Q: The target is YdbB, an uncharacterized Bacillus subtilis protein.

Target sequence: MSKMQNLLAIANEVKEKHANFSISEVNDHCVRLAVFTGEYDWHHHPDSDELFIVLEGELLIDFKDKETAVLKANDSLLIPKGTVHRTRSYVRTVNLCVEHKQAETVIIEEQPC

Starting minibinder: MERFMTGELRSMTREEFARFLERFNEARGARITLEDVGYSPWPLLREVRRRGLLAKLRAFLQQ

Predicted complex (target, then binder):
Amino acid sequence: MSKMQNLLAIANEVKEKHANFSISEVNDHCVRLAVFTGEYDWHHHPDSDELFIVLEGELLIDFKDKETAVLKANDSLLIPKGTVHRTRSYVRTVNLCVEHKQAETVIIEEQPC
Amino acid sequence: MERFMTGELRSMTREEFARFLERFNEARGARITLEDVGYSPWPLLREVRRRGLLAKLRAFLQQ
């Protein structure tokens, strides 16, 4: 039996400096809750769209070929499959991410100088 | 570029991930902590790769 979840209460219990875990599955998709500050690697998902929904804070999403998206509380953005992007945040940020539960992740490694 | 098959990891709840990490650490003699990876498959995969344990993780997931 599913239990009611308070998303910000769950986020407030995170003691680690970051977290990203599943809170629900809807058919073949998972809903993940993230608590995040920092910069994440450039990547894409070749086989799944990814929907970001920001609950708290400010999430920056960088792209290779267009301007950075700035998402605040109640903002959402769909990242189409195959779109290379990365996420950044400089304040504690809580977001949801909806994606296929079997999505692949392709990390784009940048060469060090 | 690196491609990761993350399906089972991606759908784990917080509690499932913690239990998985404990079992993996025990089975493989690893000491990866939740502080290191935050219940998250991507930091876990990165850390496992950095420690040279990626093949062991893949084998463990396929048991």

A: All structures and binding outcomes here are predicted rather than measured.

Q: Do the binder substitutions S11H/P41D strengthen, weaken or preserve binding?

A: They roughly preserve it, by this prediction, so the start remains the baseline. In helix 1, H11 makes hydrogen bonds that serine lacked, to target E99 and the K101 backbone. In helix 3, D41 bonds to target N20 and Y40. However, the pose shifts and binder R10 loses contacts, which may cancel the gains.

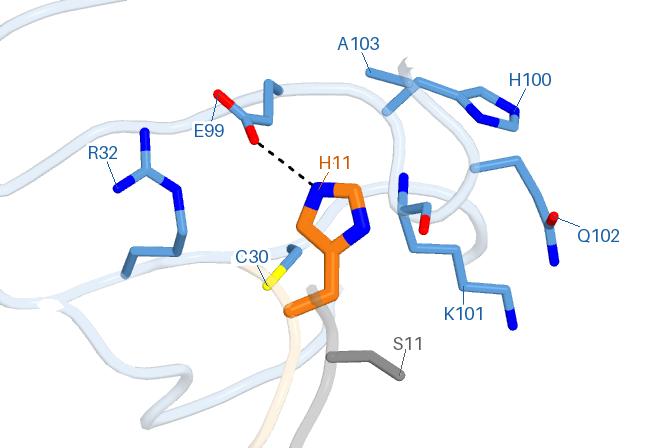
S11H near target E99, K101 and Q102, with the old side chain gray, the new one orange and target residues blue. These views use one predicted model apiece and draw its polar contacts as dashes; the description keeps to bonds found in a majority of the models.

Q: Does S11R/S40D make this a better binder?

A: Yes, slightly, in the model, and it becomes the baseline. Position 11 still only grazes the target. Loop residue S40 merely brushed target N20, whereas D40 rests against target H18, A19 and N20 and hydrogen-bonds to target Y40. A carboxylate suits a tyrosine hydroxyl, though neither substitution is tested alone.

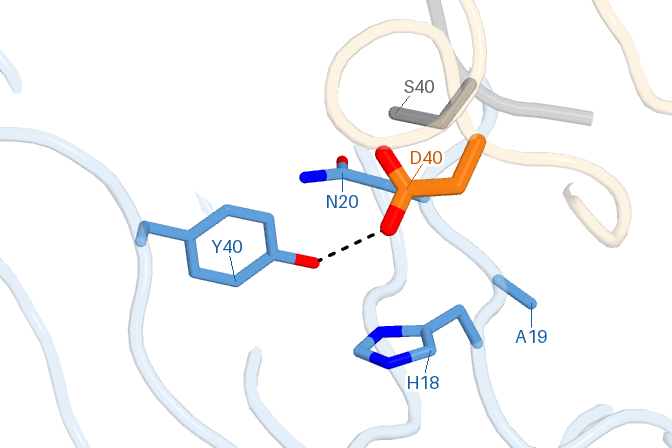
S40D beside target H18, A19, N20 and Y40.

Q: Compared with the baseline, has T13S/W42R improved binding?

A: No, predicted binding has declined, and no reliable pose emerges. Loop residue T13 had little contact, but W42 in helix 3 lay against target Y40, H43, T105 and I107. A charged arginine may suit that partly nonpolar patch poorly.

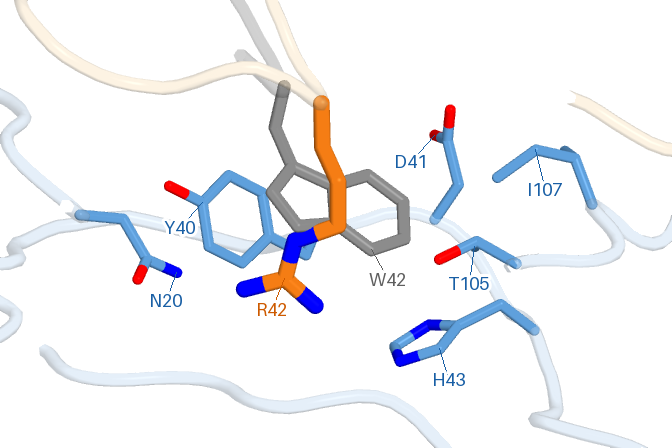
W42R among target Y40, H43, T105 and I107.

Q: What is the estimate for M12L/W42R?

A: Weaker predicted binding, again without a dependable pose. Loop residue M12 bonded to target S22 through its backbone, which leucine could also do. Suspicion therefore falls on the recurring W42R, although it is not isolated.

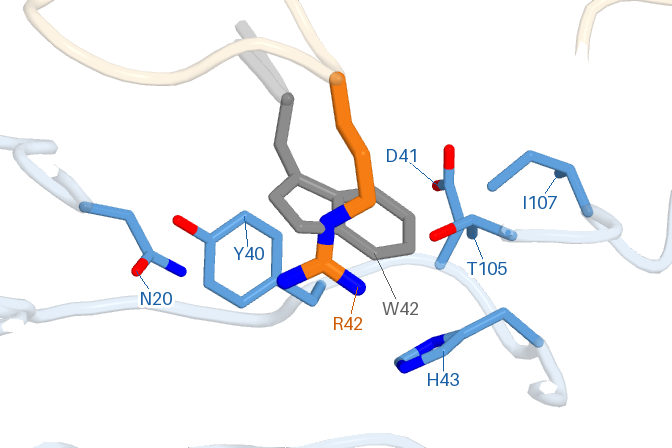
W42R with target Y40, D41 and H43.

Q: Does R11D/W42S make a better binder?

A: No, a far worse one by prediction, with no trustworthy placement. Serine removes most of the packing surface at binder position 42, while aspartate reverses a charge near target E25. Either could contribute.

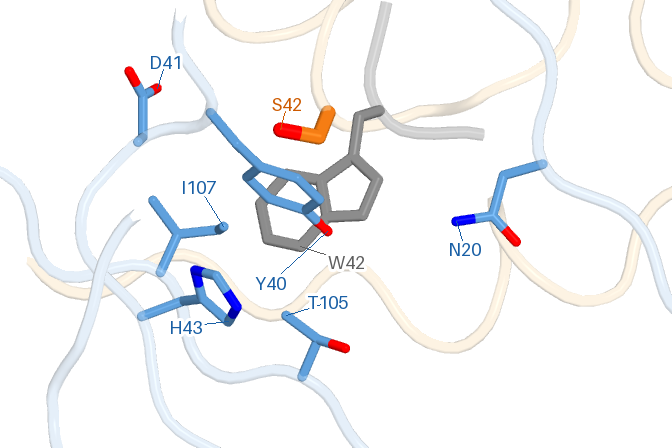
W42S near target Y40, H43 and I107.

Q: Has the M1Q/L34R candidate improved binding?

A: Yes, computed binding has improved, and both substitutions carry forward. The binder's first residue stays loosely associated with target I107 to E109. Loop residue 34 goes from skimming target E16 to resting against it, and arginine's opposite charge offers a plausible explanation.

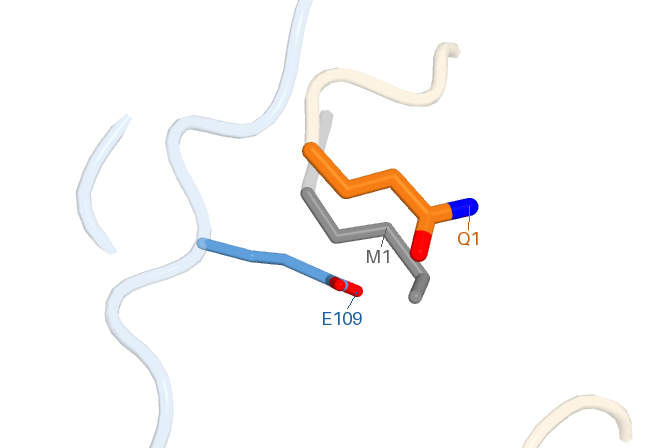
M1Q beside target E109.

Q: Does A27E strengthen, weaken or preserve binding?

A: It probably weakens it, by this prediction, and is dropped. Neither residue at this helix 2 position keeps contact with the target. The binder's N-terminus gains packing while its R34 leaves target E16, but the contacts give no clear explanation.

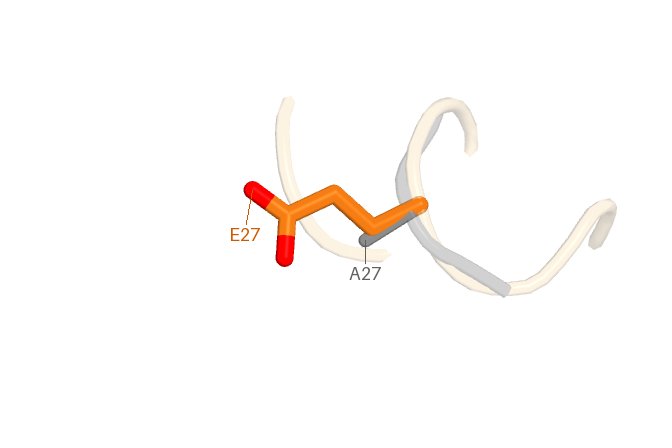
A27E, with no target residue close enough to draw.

Q: Is the binder better with D40Y?

A: No, it is predicted to be far worse, and its pose becomes uncertain. The aspartate fitted against target H18, A19 and N20 and bonded to target Y40. A bulky ring probably cannot fit the same space or reproduce that bond.

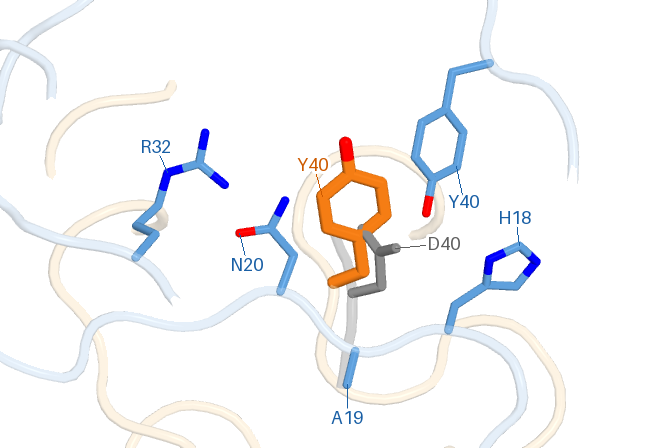
D40Y among target H18, A19, N20 and Y40.

Q: Has M5P/P43M improved on the baseline?

A: Yes, modelled binding has improved, making this the new baseline. Loop position 5 gives up only faint contacts. In helix 3, proline touched target H18, while the longer M43 reaches target Y40 too. Flexible methionine suits aromatic surfaces, though P5 might also help by stiffening its loop.

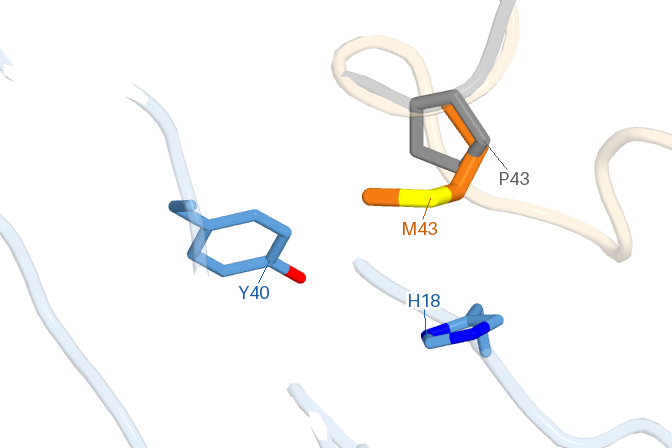
P43M beside target H18 and Y40.

Q: What does E2I/W42F do to binding?

A: It about preserves it, by this prediction, and the baseline stands. Loop residue I2 keeps the backbone bond to target I107 and removes a negative charge near target E109. F42 retains target Y40 and H43 but loses T105 and I107. A smaller nonpolar side chain seems tolerable, at least in this pairing.

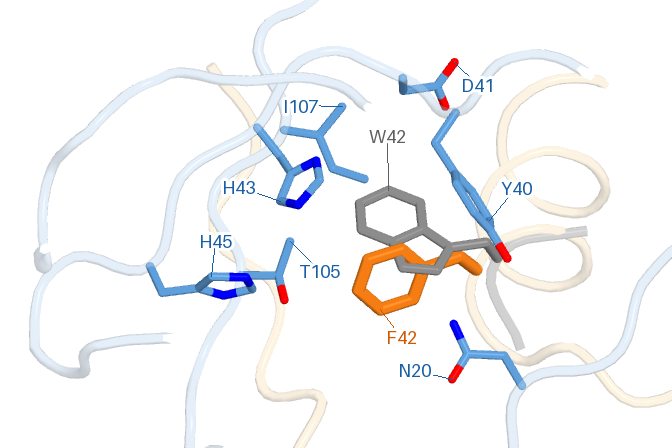
W42F among target Y40, H43, T105 and I107.

Q: Does R14Y/G38A make a better binder?

A: No, a far worse one in the model, lacking a credible pose. R14 in helix 2 lay on target F21 and formed a salt bridge with target E13, which tyrosine cannot make. G38 had little contact, but its loop may need glycine's flexibility. The effects cannot be separated.

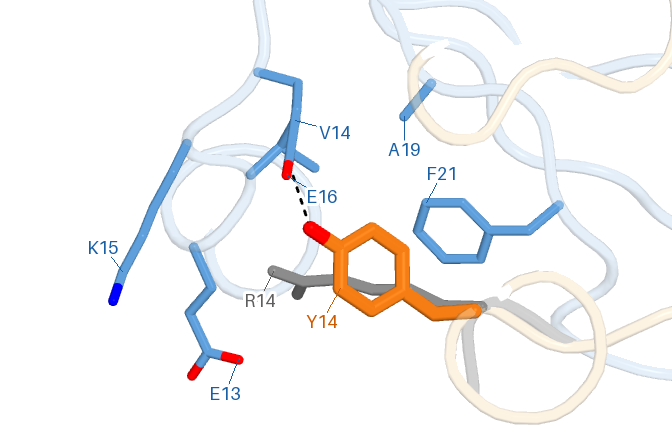
R14Y near target E13, E16 and F21.

Q: Has W42E alone improved binding?

A: No, predicted binding has declined sharply. Glutamate keeps target Y40 but loses H43, T105 and I107, and binder E2 loses its backbone bond to target I107. Together with the arginine and serine candidates, this suggests that position 42 needs nonpolar bulk.

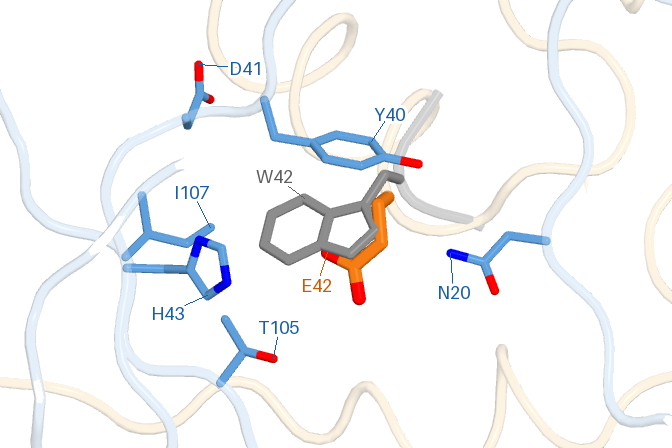
W42E with target Y40, D41, H43 and I107.

Q: Does R10N/W42M strengthen, weaken or preserve binding?

A: It strengthens it, by this prediction, and both are kept. In helix 1, R10 formed salt bridges with target E50 and E99 but sat beside the positive target R32. Neutral N10 gives up those bridges and still touches R32, perhaps relieving repulsion. M42 keeps nonpolar contact with target Y40 and H43. Neither earns the credit alone.

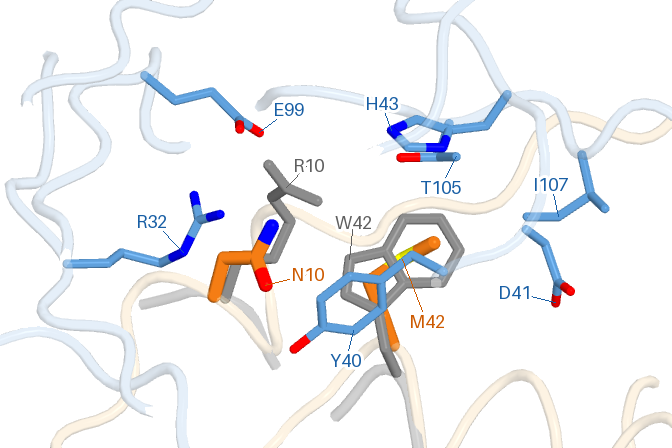
R10N/W42M with target R32, Y40, H43 and E99.

Q: Does N10Y make the binder better?

A: Yes, in the model it does, and it joins the baseline. Tyrosine keeps target R32, adds packing with N20 and pairs its backbone with S22, which binder M12 releases. The ring probably offers a broader surface without a like charge. Binder R11 also gains a bond to the target K101 backbone, and binder R14 switches its salt bridge from target E13 to E16.

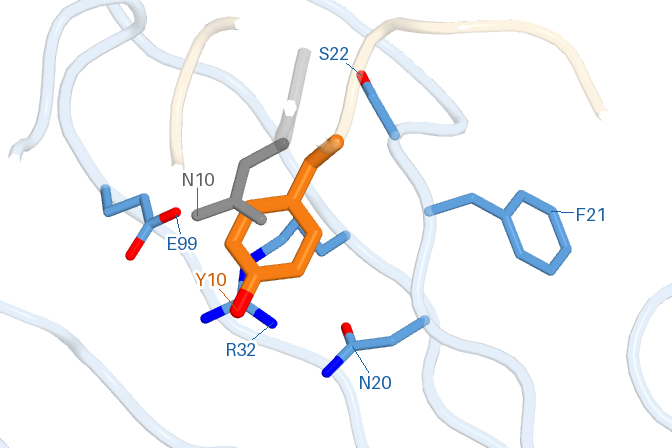
N10Y beside target N20, S22 and R32.

Q: Has E2I/M43A improved binding over that baseline?

A: No, predicted binding has probably declined. Position 2 is peripheral before and after. A43 still touches target H18 but loses the F36 and Y40 contacts that methionine now makes, suggesting that alanine is too short.

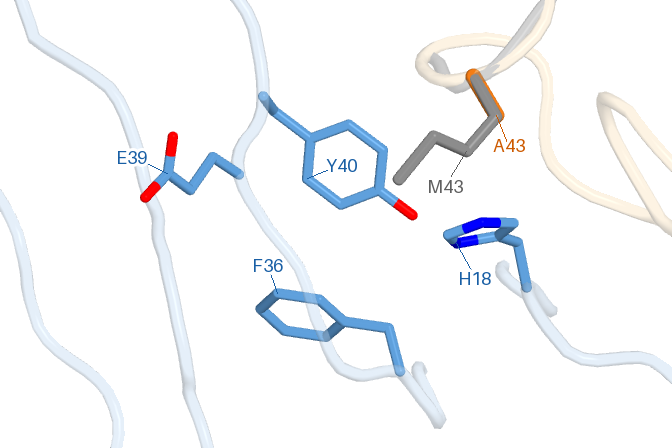
M43A near target H18, F36 and Y40.

Q: What is the estimate for Y10Q/D40S?

A: Binding is expected to weaken. Q10 retains target R32 but loses N20 and the S22 backbone bond. S40 retains target H18 and A19 but loses N20 and Y40. Both withdraw from the same target strand, so they may share the cost.

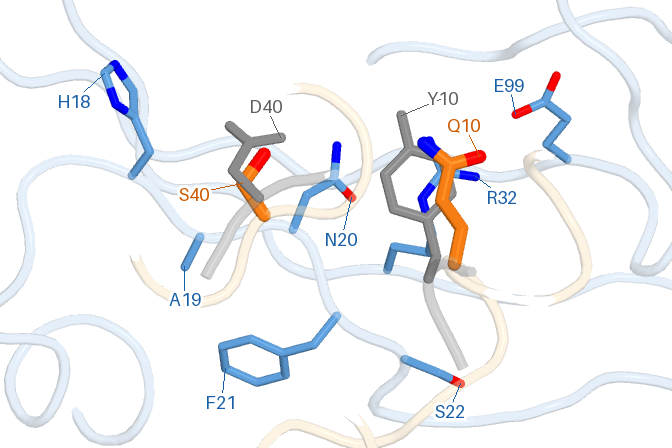
Y10Q/D40S with target H18, N20, S22 and R32.

Q: Does Y39S/L54N give a better binder?

A: No, a worse one, as computed. Loop residue S39 keeps the backbone bonds to target H18 and N20 and adds a bond to E16, but loses the ring's contact with A19 and F21. In helix 4, N54 abandons leucine's packing against target I107 and E109. Lost nonpolar contact at either site could be responsible.

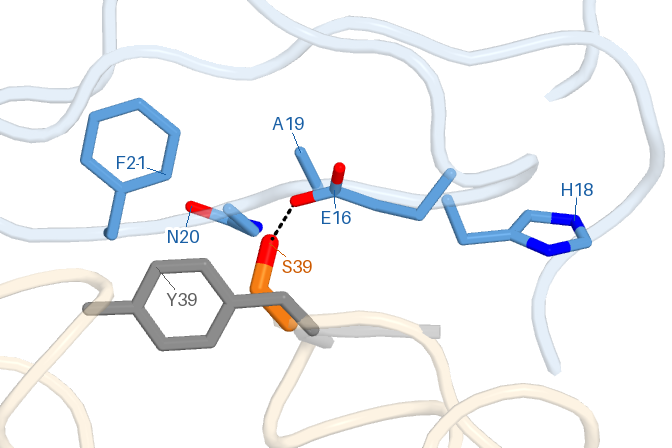
Y39S beside target E16, A19 and F21.

Q: Has binding improved with Y10V/M43L?

A: No, it has declined steeply in the prediction. V10 holds only target R32, losing N20 and S22, and L43 holds only target H18, losing F36 and Y40. Both are nonpolar, so reach and shape appear to matter as well.

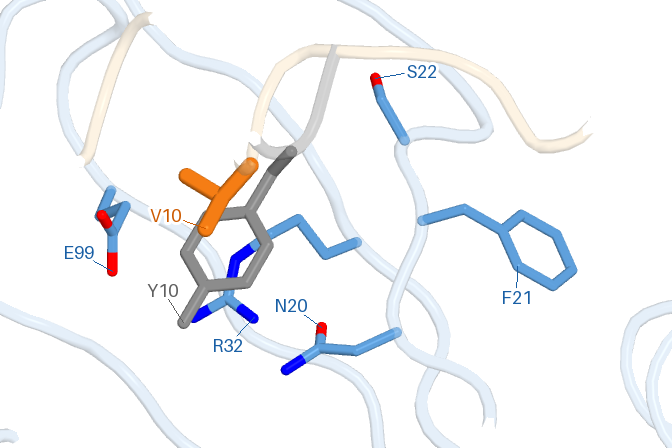
Y10V near target N20, S22 and R32.

Q: Which design is best overall?

A: The baseline reached with N10Y, which carries M1Q/M5P/R10Y/S11R/L34R/S40D/W42M/P43M relative to the start. It is predicted to bind far better than the start, with a confidently modelled interface.

Final sequence: QERFPTGELYRMTREEFARFLERFNEARGARITREDVGYDPMMLLREVRRRGLLAKLRAFLQQ

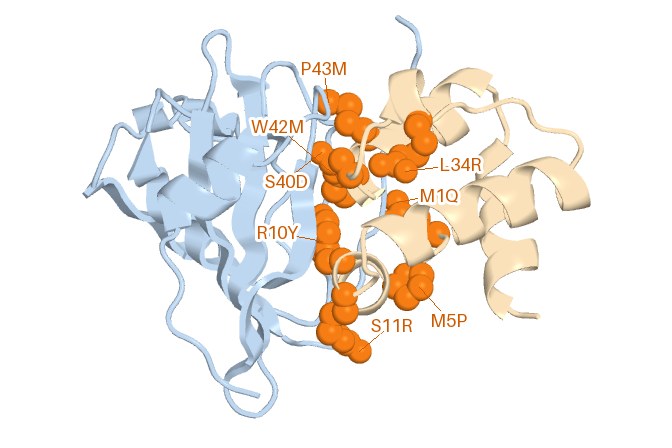
The whole final complex, with the target pale blue, the binder pale orange and side chains that differ from the start as orange spheres.

Q: What does this target want from a binder?

A: The predictions favor nonpolar side chains on helix 3 against the target's rings. Methionine or an aromatic residue at binder position 42 covers target Y40 and H43, and methionine at 43 spans target H18, F36 and Y40. Along target H18 to S22, they favor tyrosine at binder position 10, aspartate at 40 and, less certainly, tyrosine at 39, with both tyrosines also pairing through the backbone.

Around this core, binder F4, T6 and G7 make backbone bonds to the target loop holding A103 and T105. Arginines meet the acidic rim: binder R3 pairs with target D47 and E104, R11 with target E25, R14 and R34 with target E16, and R49 with target D41.

The predictions most clearly disfavor glutamate at binder position 42 and tyrosine at 40. Paired substitutions also argue against arginine or serine at 42, alanine or leucine at 43, glutamine or valine in place of Y10, and serine at 39, though their partners may share the blame.